The target is the S1 motif domain of a bacterial protein. Its site is a face of beta strands and adjoining loops, where exposed hydrophobic side chains lie among charged ones.

Target sequence: MKRVEEITADIEVGKIYEGRVAKLMDFGAFVNILPGKDGLVHISQISDERVENVSDKLSEGEIVKVKVLEVDKQGRVRLSMKAANE

Starting nanobody: EVQLVESGGGLVQPGGSLTLSCAASGFGESPPIWAWYRQAPGKKRELVAGILVNDYKYYMDSVKGRFTISRDNAKNSVYLQMNSLRAEDTAVYYCATVVLEGGIYRYVWGQGTLVTVSS

Backbone model:
């Protein structure tokens, strides 16, 4: 399907997206930033203040502002909430 | 379909070292996210260390400087080098990853390997 090529081509390091929190995990949250494209916000990237539990700060379905920090060779995306609020 | 198998646990004296290994099978490519968890008797399972996107590594505070996580993508394996072991590190250690199946994220867990730190 066209989805893979278009999604990979659309992601830019340093760009800020409004994404929907798709799933909370204890190490962070998966955030949907484009159709079919999720990135990961590590717990250390949620806030400038220390976050003890992801669920204390985020809820599934919530819209959050995230900045793309890195994209790996497989197209996997690392995101930051705190970098998006500089 | 995916499977994780831990090895390398055992009995070791305080101050000693162990290397844990975790091998993955049933994946087309090496898992992009790896984590080590541990669970001591009567305690909740806790995240010890992880490797995330682009080899970004994370450690719980109590193990920083003593434990090192690494991976070998050619072998579909992740390792946890544990140095300067303490009695409080005694636990069953679990390897974990996360998969997206049918639009749903889920953990994949190994069966665990026991580490006992005792005189």

All structures and outcomes here are computed, with no affinity measurements behind them. Numbering runs sequentially along each chain, not by an antibody scheme. Each variant is built on the best design so far, the incumbent.

## Variant 1: position 107

Phenylalanine goes in place of CDR3's Tyr107, which lies against the target's Met25 and Phe27 and hydrogen-bonds to Asp26. After this edit, the binder shows a large predicted loss in affinity relative to the incumbent. No reliable pose emerges. Only a hydroxyl is removed, so its bond to Asp26 probably matters.

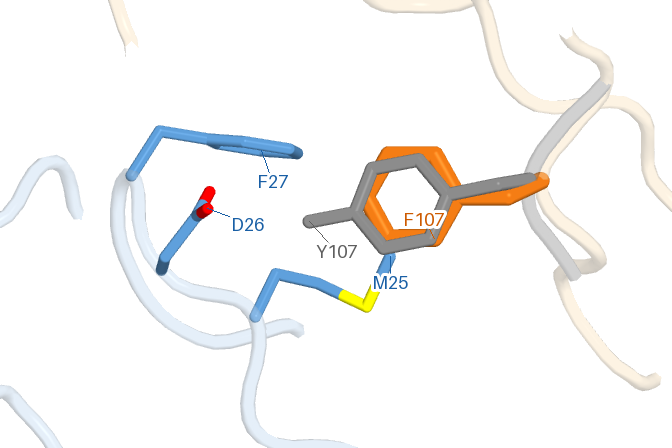
Phenylalanine (orange) in place of Tyr107 (gray), overlaid on the earlier pose beside target Met25, Asp26 and Phe27 (blue). The close-ups each come from a single predicted structure, whose polar contacts are dashed; only those that persist from model to model count as bonds in the text.

## Variant 2: positions 52 and 98

Serine replaces both CDR2's Leu52, which contacts target Leu40 and His42, and CDR3's Val98, which contacts Met25, Phe27 and Phe30. One would expect this variant to bind far more weakly than the incumbent. Its placement is uncertain. Small polar side chains probably cover these patches poorly, though either edit could be responsible.

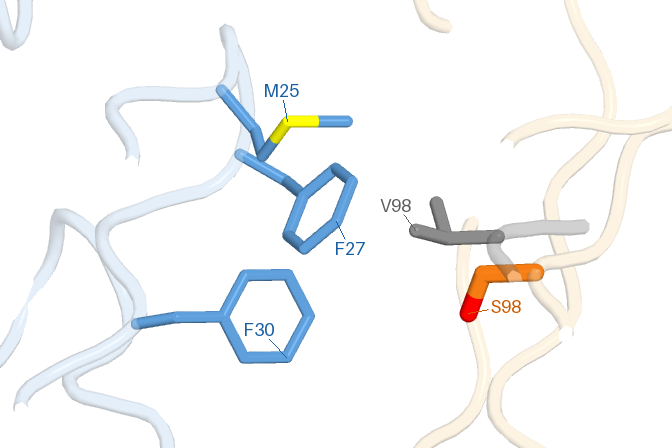
Serine in place of Val98, overlaid on the earlier pose near target Met25, Phe27 and Phe30.

## Variant 3: position 54

Aspartate goes in place of CDR2's Asn54, which hydrogen-bonds to target Glu70 and touches Asp72. This binder roughly matches the incumbent in predicted affinity and is not kept. Asp54 forms a salt bridge with target Arg78 but sits near the negative Glu70, so attraction and repulsion may cancel.

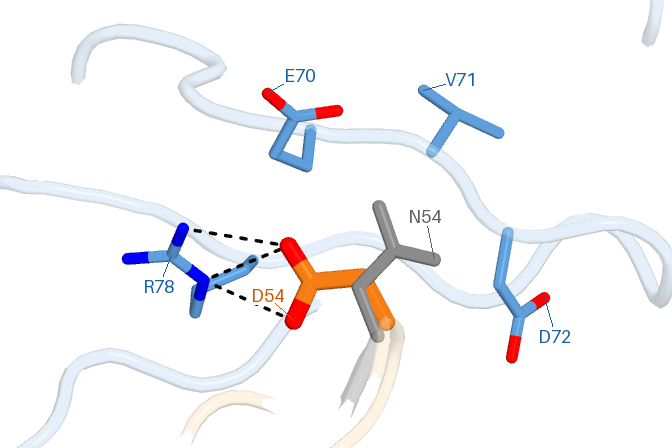
Aspartate in place of Asn54, with target Glu70, Asp72 and Arg78.

## Variant 4: position 52

Isoleucine replaces Leu52, which rests on target Leu40 and His42. With it in place, predicted binding rises, and this becomes the incumbent. Ile52 keeps those contacts and adds target Arg78, suggesting that branching nearer the backbone fits better while preserving hydrophobic cover.

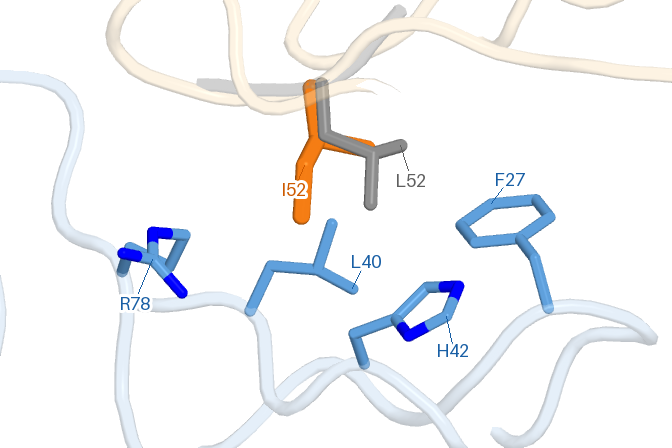
Isoleucine in place of Leu52, with target Leu40, His42 and Arg78.

## Variant 5: positions 53 and 58

In CDR2, Val53 contacts target Asp72, Arg76, Val77 and Arg78, while Tyr58 contacts Phe27 and His42. Swap in leucine and phenylalanine, respectively, and the nanobody ends up a stronger predicted binder. Both edits carry forward.

Leu53 trades target Asp72 for Glu70, and Phe58 keeps only His42. Elsewhere, binder Ser30 gains a backbone hydrogen bond to Arg76, binder Tyr37 settles against Asp26, and binder Asn54 eases off Glu70. Leucine's longer reach may help, but the edits are not separated.

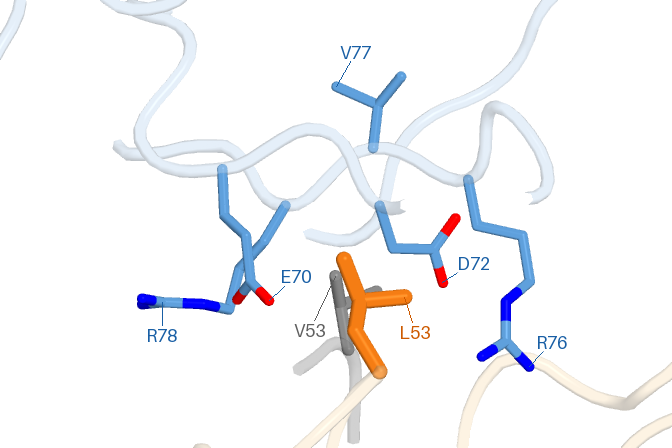
Leucine in place of Val53, with target Glu70, Asp72, Arg76, Val77 and Arg78.

## Variant 6: position 53

Glycine goes in place of Leu53, which nestles among target Glu70, Arg76, Val77 and Arg78. The edit is predicted to strongly disfavor complex formation, so the incumbent stays. Gly53 only grazes target Asp72. Charged side chains have nonpolar stems, and leucine probably earns its place by covering these along with Val77.

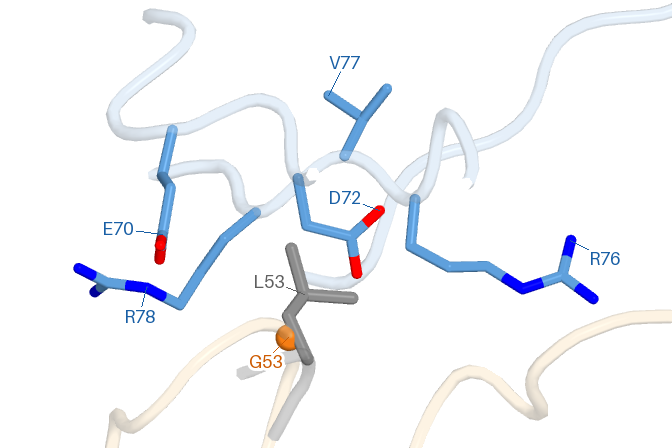
Glycine in place of Leu53, with target Glu70, Asp72, Arg76, Val77 and Arg78.

## Variant 7: positions 33 and 53

Valine replaces CDR1's Ile33, which touches target Phe27, and glycine replaces Leu53 in the patch around target Val77. After these edits, predicted affinity drops far below the incumbent's. Val33 still meets Phe27, but Gly53 merely brushes Asp72 and Arg76, and binder Ser30 loses its bond to Arg76. Glycine alone seems enough to explain the loss.

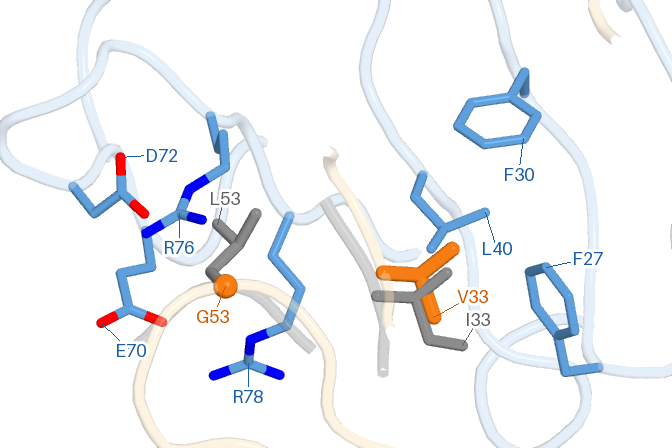
Glycine in place of Leu53 and valine in place of Ile33, with target Phe27, Asp72 and Arg76.

## Variant 8: positions 29, 33, 54 and 56

Aspartate replaces Glu29, valine replaces both Ile33 and Asn54, and phenylalanine replaces Tyr56. In CDR1, Glu29 has no steady partner and Ile33 touches target Phe27. In CDR2, Asn54 skims target Glu70, Asp72 and Arg76, while Tyr56 lies on His42 and Arg78 and hydrogen-bonds to Ser44.

One would expect this variant to bind about as tightly as the incumbent, which stays. Asp29 grazes target Gln74, Val33 keeps Phe27, Val54 meets Glu70 and Asp72, and Phe56 keeps the ring contacts. The bond to Ser44 looks dispensable, unless another edit compensates.

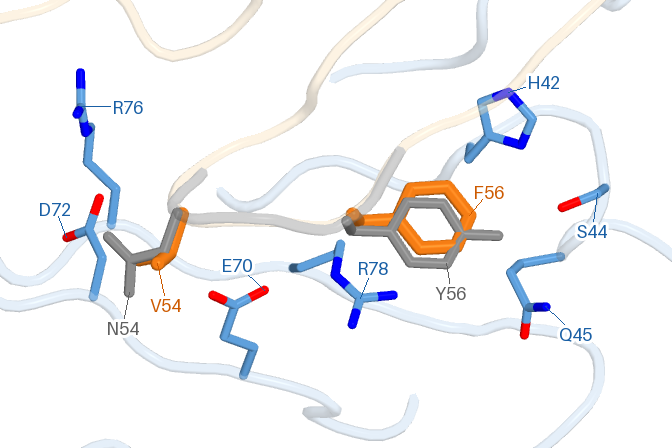
Phenylalanine in place of Tyr56 and valine in place of Asn54, with target His42, Ser44, Glu70 and Asp72.

## Variant 9: positions 53 and 54

Glycine replaces Leu53, which covers the target's Val77 patch, and lysine replaces Asn54, loosely touching Glu70, Asp72 and Arg76. This binder is predicted to underperform the incumbent. Gly53 makes little contact and binder Ser30 loses its bond, while Lys54 makes a backbone hydrogen bond to target Asp72. That bond, or a positive charge near acidic residues, may explain why the loss is milder than with glycine alone.

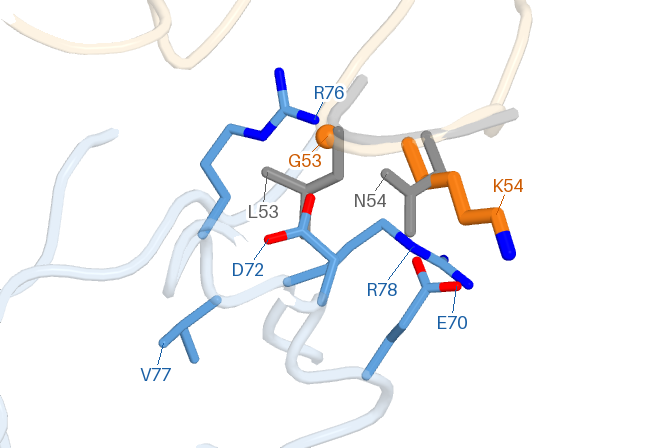
Glycine in place of Leu53 and lysine in place of Asn54, with target Glu70, Asp72 and Arg76.

## Variant 10: position 53

Lysine replaces Leu53 amid target Glu70, Arg76, Val77 and Arg78. With it in place, predicted binding falls far below the incumbent's. There is no trustworthy pose to inspect, but a positive charge between the arginines is plausibly costly despite the nearby glutamate.

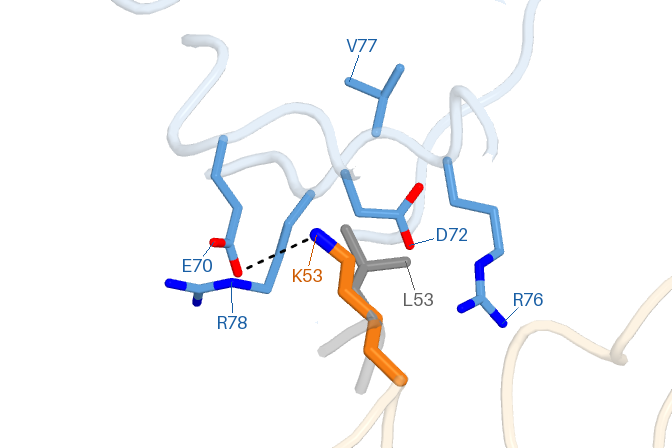
Lysine in place of Leu53, with target Glu70, Arg76 and Arg78.

## Variant 11: positions 53, 54, 56 and 107

Leu53 covers the target's Val77 patch, Asn54 skims its edge, Tyr56 meets His42, Ser44 and Arg78, and Tyr107 holds Met25, Asp26 and Phe27. Swap in histidine, tryptophan, aspartate and histidine, respectively, and the nanobody ends up a much weaker predicted binder than the incumbent.

His53 keeps only target Arg76, and His107 only Met25. Binder Ile52 loses Arg78, and binder Val98 loses Phe27 and Phe30. Trp54 takes over much of the patch and hydrogen-bonds to Glu70, and Asp56 forms a salt bridge with Arg78, but these gains apparently cannot offset the combined damage.

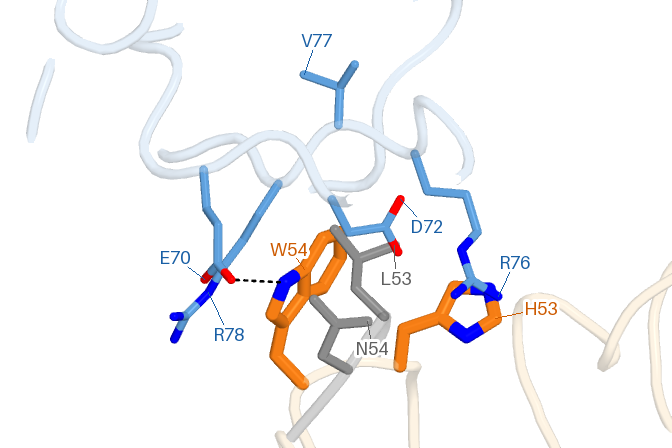
Histidine in place of Leu53 and tryptophan in place of Asn54, with target Glu70, Arg76, Val77 and Arg78.

## Variant 12: positions 53 and 98

Valine returns in place of Leu53 at the target's Val77 patch, and threonine replaces Val98, which sits on target Met25, Phe27 and Phe30. The pair is predicted to strongly disfavor complex formation and is dropped.

Val53 resumes its original contacts and binder Asn54 closes on Glu70 and Asp72, but Thr98 loses target Phe30 and binder Ile52 loses His42. A hydroxyl on a hydrophobic patch is a plausible cost, although shortening residue 53 may contribute.

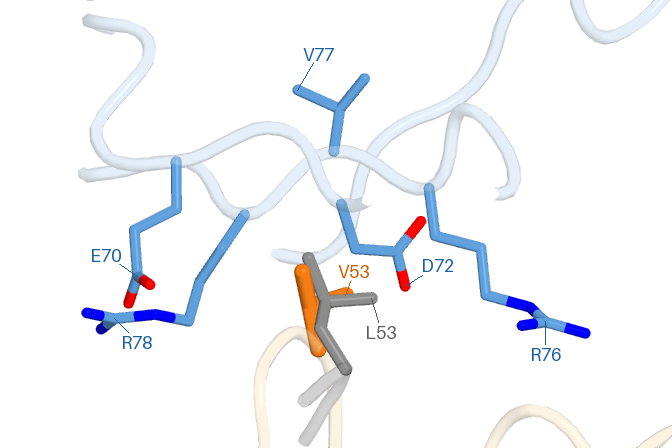
Valine in place of Leu53, with target Asp72, Arg76, Val77 and Arg78.

## Variant 13: positions 52, 56, 105 and 107

In CDR2, leucine replaces Ile52 (on target Leu40, His42 and Arg78) and serine replaces Tyr56 (on His42, Ser44 and Arg78). In CDR3, threonine replaces Tyr105 (on target Lys23 and Phe30, hydrogen-bonded to Asp38) and tryptophan replaces Tyr107 (on Met25, Asp26 and Phe27).

After these edits, the binder shows a large predicted loss in affinity against the incumbent. It cannot be placed reliably. Losing the tyrosine contacts is a reasonable explanation, but no single edit can be blamed.

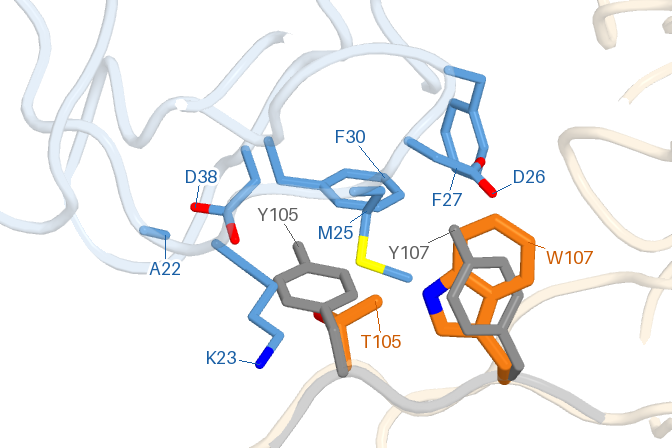
Tryptophan in place of Tyr107 and threonine in place of Tyr105, overlaid on the earlier pose near target Lys23, Asp26, Phe30 and Asp38.

## Variant 14: positions 28, 54, 100 and 101

Alanine replaces CDR1's Gly28, aspartate replaces Asn54, and lysine and valine replace CDR3's Leu100 and Glu101. Asn54 lightly touches target Glu70, Asp72 and Arg76; the others have no steady contact. One would expect this variant to bind more tightly than the incumbent, and all four edits carry forward.

Asp54 forms a salt bridge with target Arg76, and Lys100 with target Asp38. Ala28 and Val101 find no steady partner. Binder Leu53 trades Arg78 for Asp72, and binder Tyr56 leaves His42. The new charge pairs probably help, though neither is isolated, and Asp54 alone was neutral in the starting design.

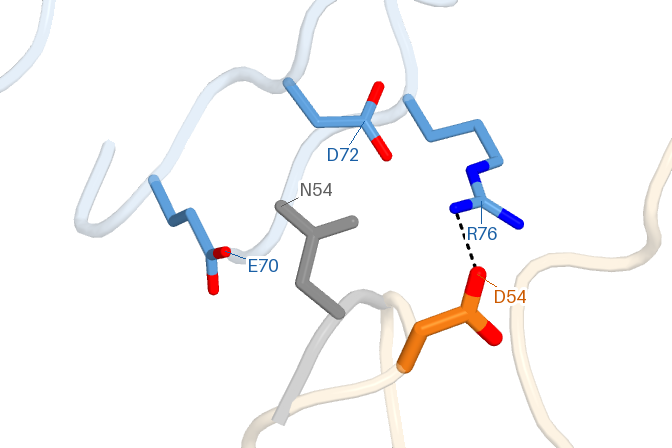
Aspartate in place of Asn54, with target Glu70, Asp72 and Arg76.

## Variant 15: positions 31, 52, 53 and 100

Tyrosine replaces CDR1's Pro31, whose backbone bonds to target Arg76. Phenylalanine replaces Ile52 (on target Leu40, His42 and Arg78), tryptophan replaces Leu53 (on the Val77 patch), and histidine replaces Lys100 (paired with Asp38). This binder is predicted to underperform the incumbent by a wide margin.

Phe52 reaches target Phe27 and Trp53 reaches Leu40, but Tyr31 and His100 scarcely meet the old partners, and binder Pro32 loses Phe30. Asp54 switches from target Arg76 to Arg78, close to the negative Glu70. The larger rings may displace neighboring contacts, though the lost Lys100 bridge could also matter.

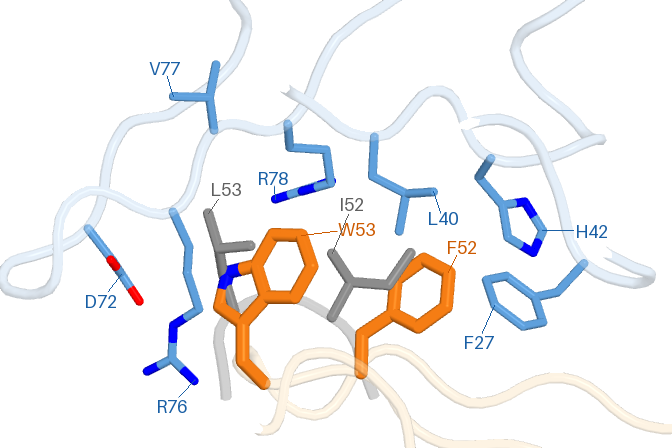
Tryptophan in place of Leu53 and phenylalanine in place of Ile52, with target Phe27, Leu40, His42 and Arg76.

## Variant 16: position 53

Glycine replaces Leu53, which now contacts target Glu70, Asp72, Arg76 and Val77. With it in place, predicted binding falls steeply, and the incumbent stays. Gly53 hardly reaches Asp72 and Arg76, while binder Asp54 and Arg71, respectively, come near those like charges. The added charge pairs apparently cannot substitute for leucine's packing.

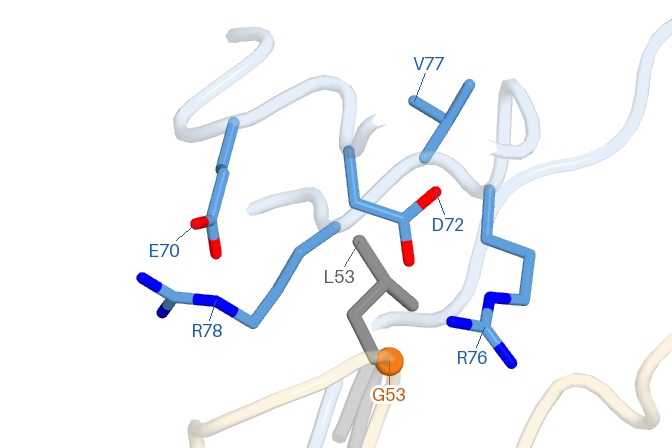
Glycine in place of Leu53, with target Glu70, Asp72, Arg76 and Val77.

## What the predictions favor

The best design is variant 14, predicted to bind far better than the start. It carries Ala28, Ile52, Leu53, Asp54, Phe58, Lys100 and Val101.

Final sequence: EVQLVESGGGLVQPGGSLTLSCAASGFAESPPIWAWYRQAPGKKRELVAGIILDDYKFYMDSVKGRFTISRDNAKNSVYLQMNSLRAEDTAVYYCATVVKVGGIYRYVWGQGTLVTVSS

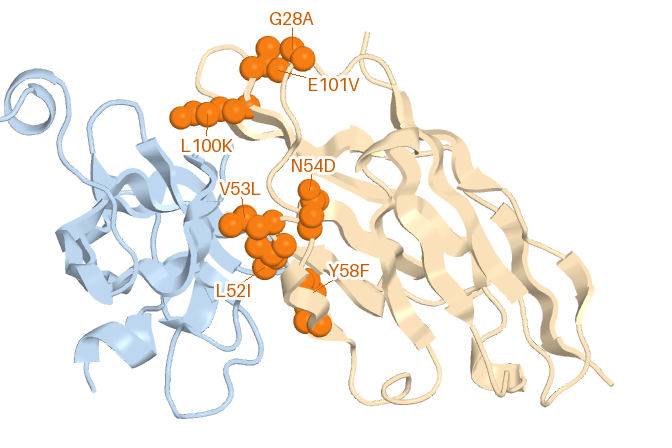
The final complex, with the target pale blue, the binder pale orange and side chains changed from the start as orange spheres.

The predictions favor medium-sized aliphatic side chains in CDR2: isoleucine at 52 against target Leu40, His42 and Arg78, and leucine at 53 against Val77 and its charged neighbors. In CDR3, they favor Val98 on the target's Met25, Phe27 and Phe30, and tyrosine at 107, whose hydroxyl can reach Asp26. Binder Tyr105 and a ring at 56 add packing, though neither is tested alone.

Around this core, complementary charges appear useful, with binder Asp54, Lys100 and the unedited Asp61 facing target Arg76, Asp38 and Arg50. Position 54 tolerates several side chains.

The clearest things to avoid are glycine or lysine at 53 and phenylalanine at 107. On the weaker evidence of combined edits, the predictions also disfavor polar residues at 52 or 98 and bulky rings at 52 or 53.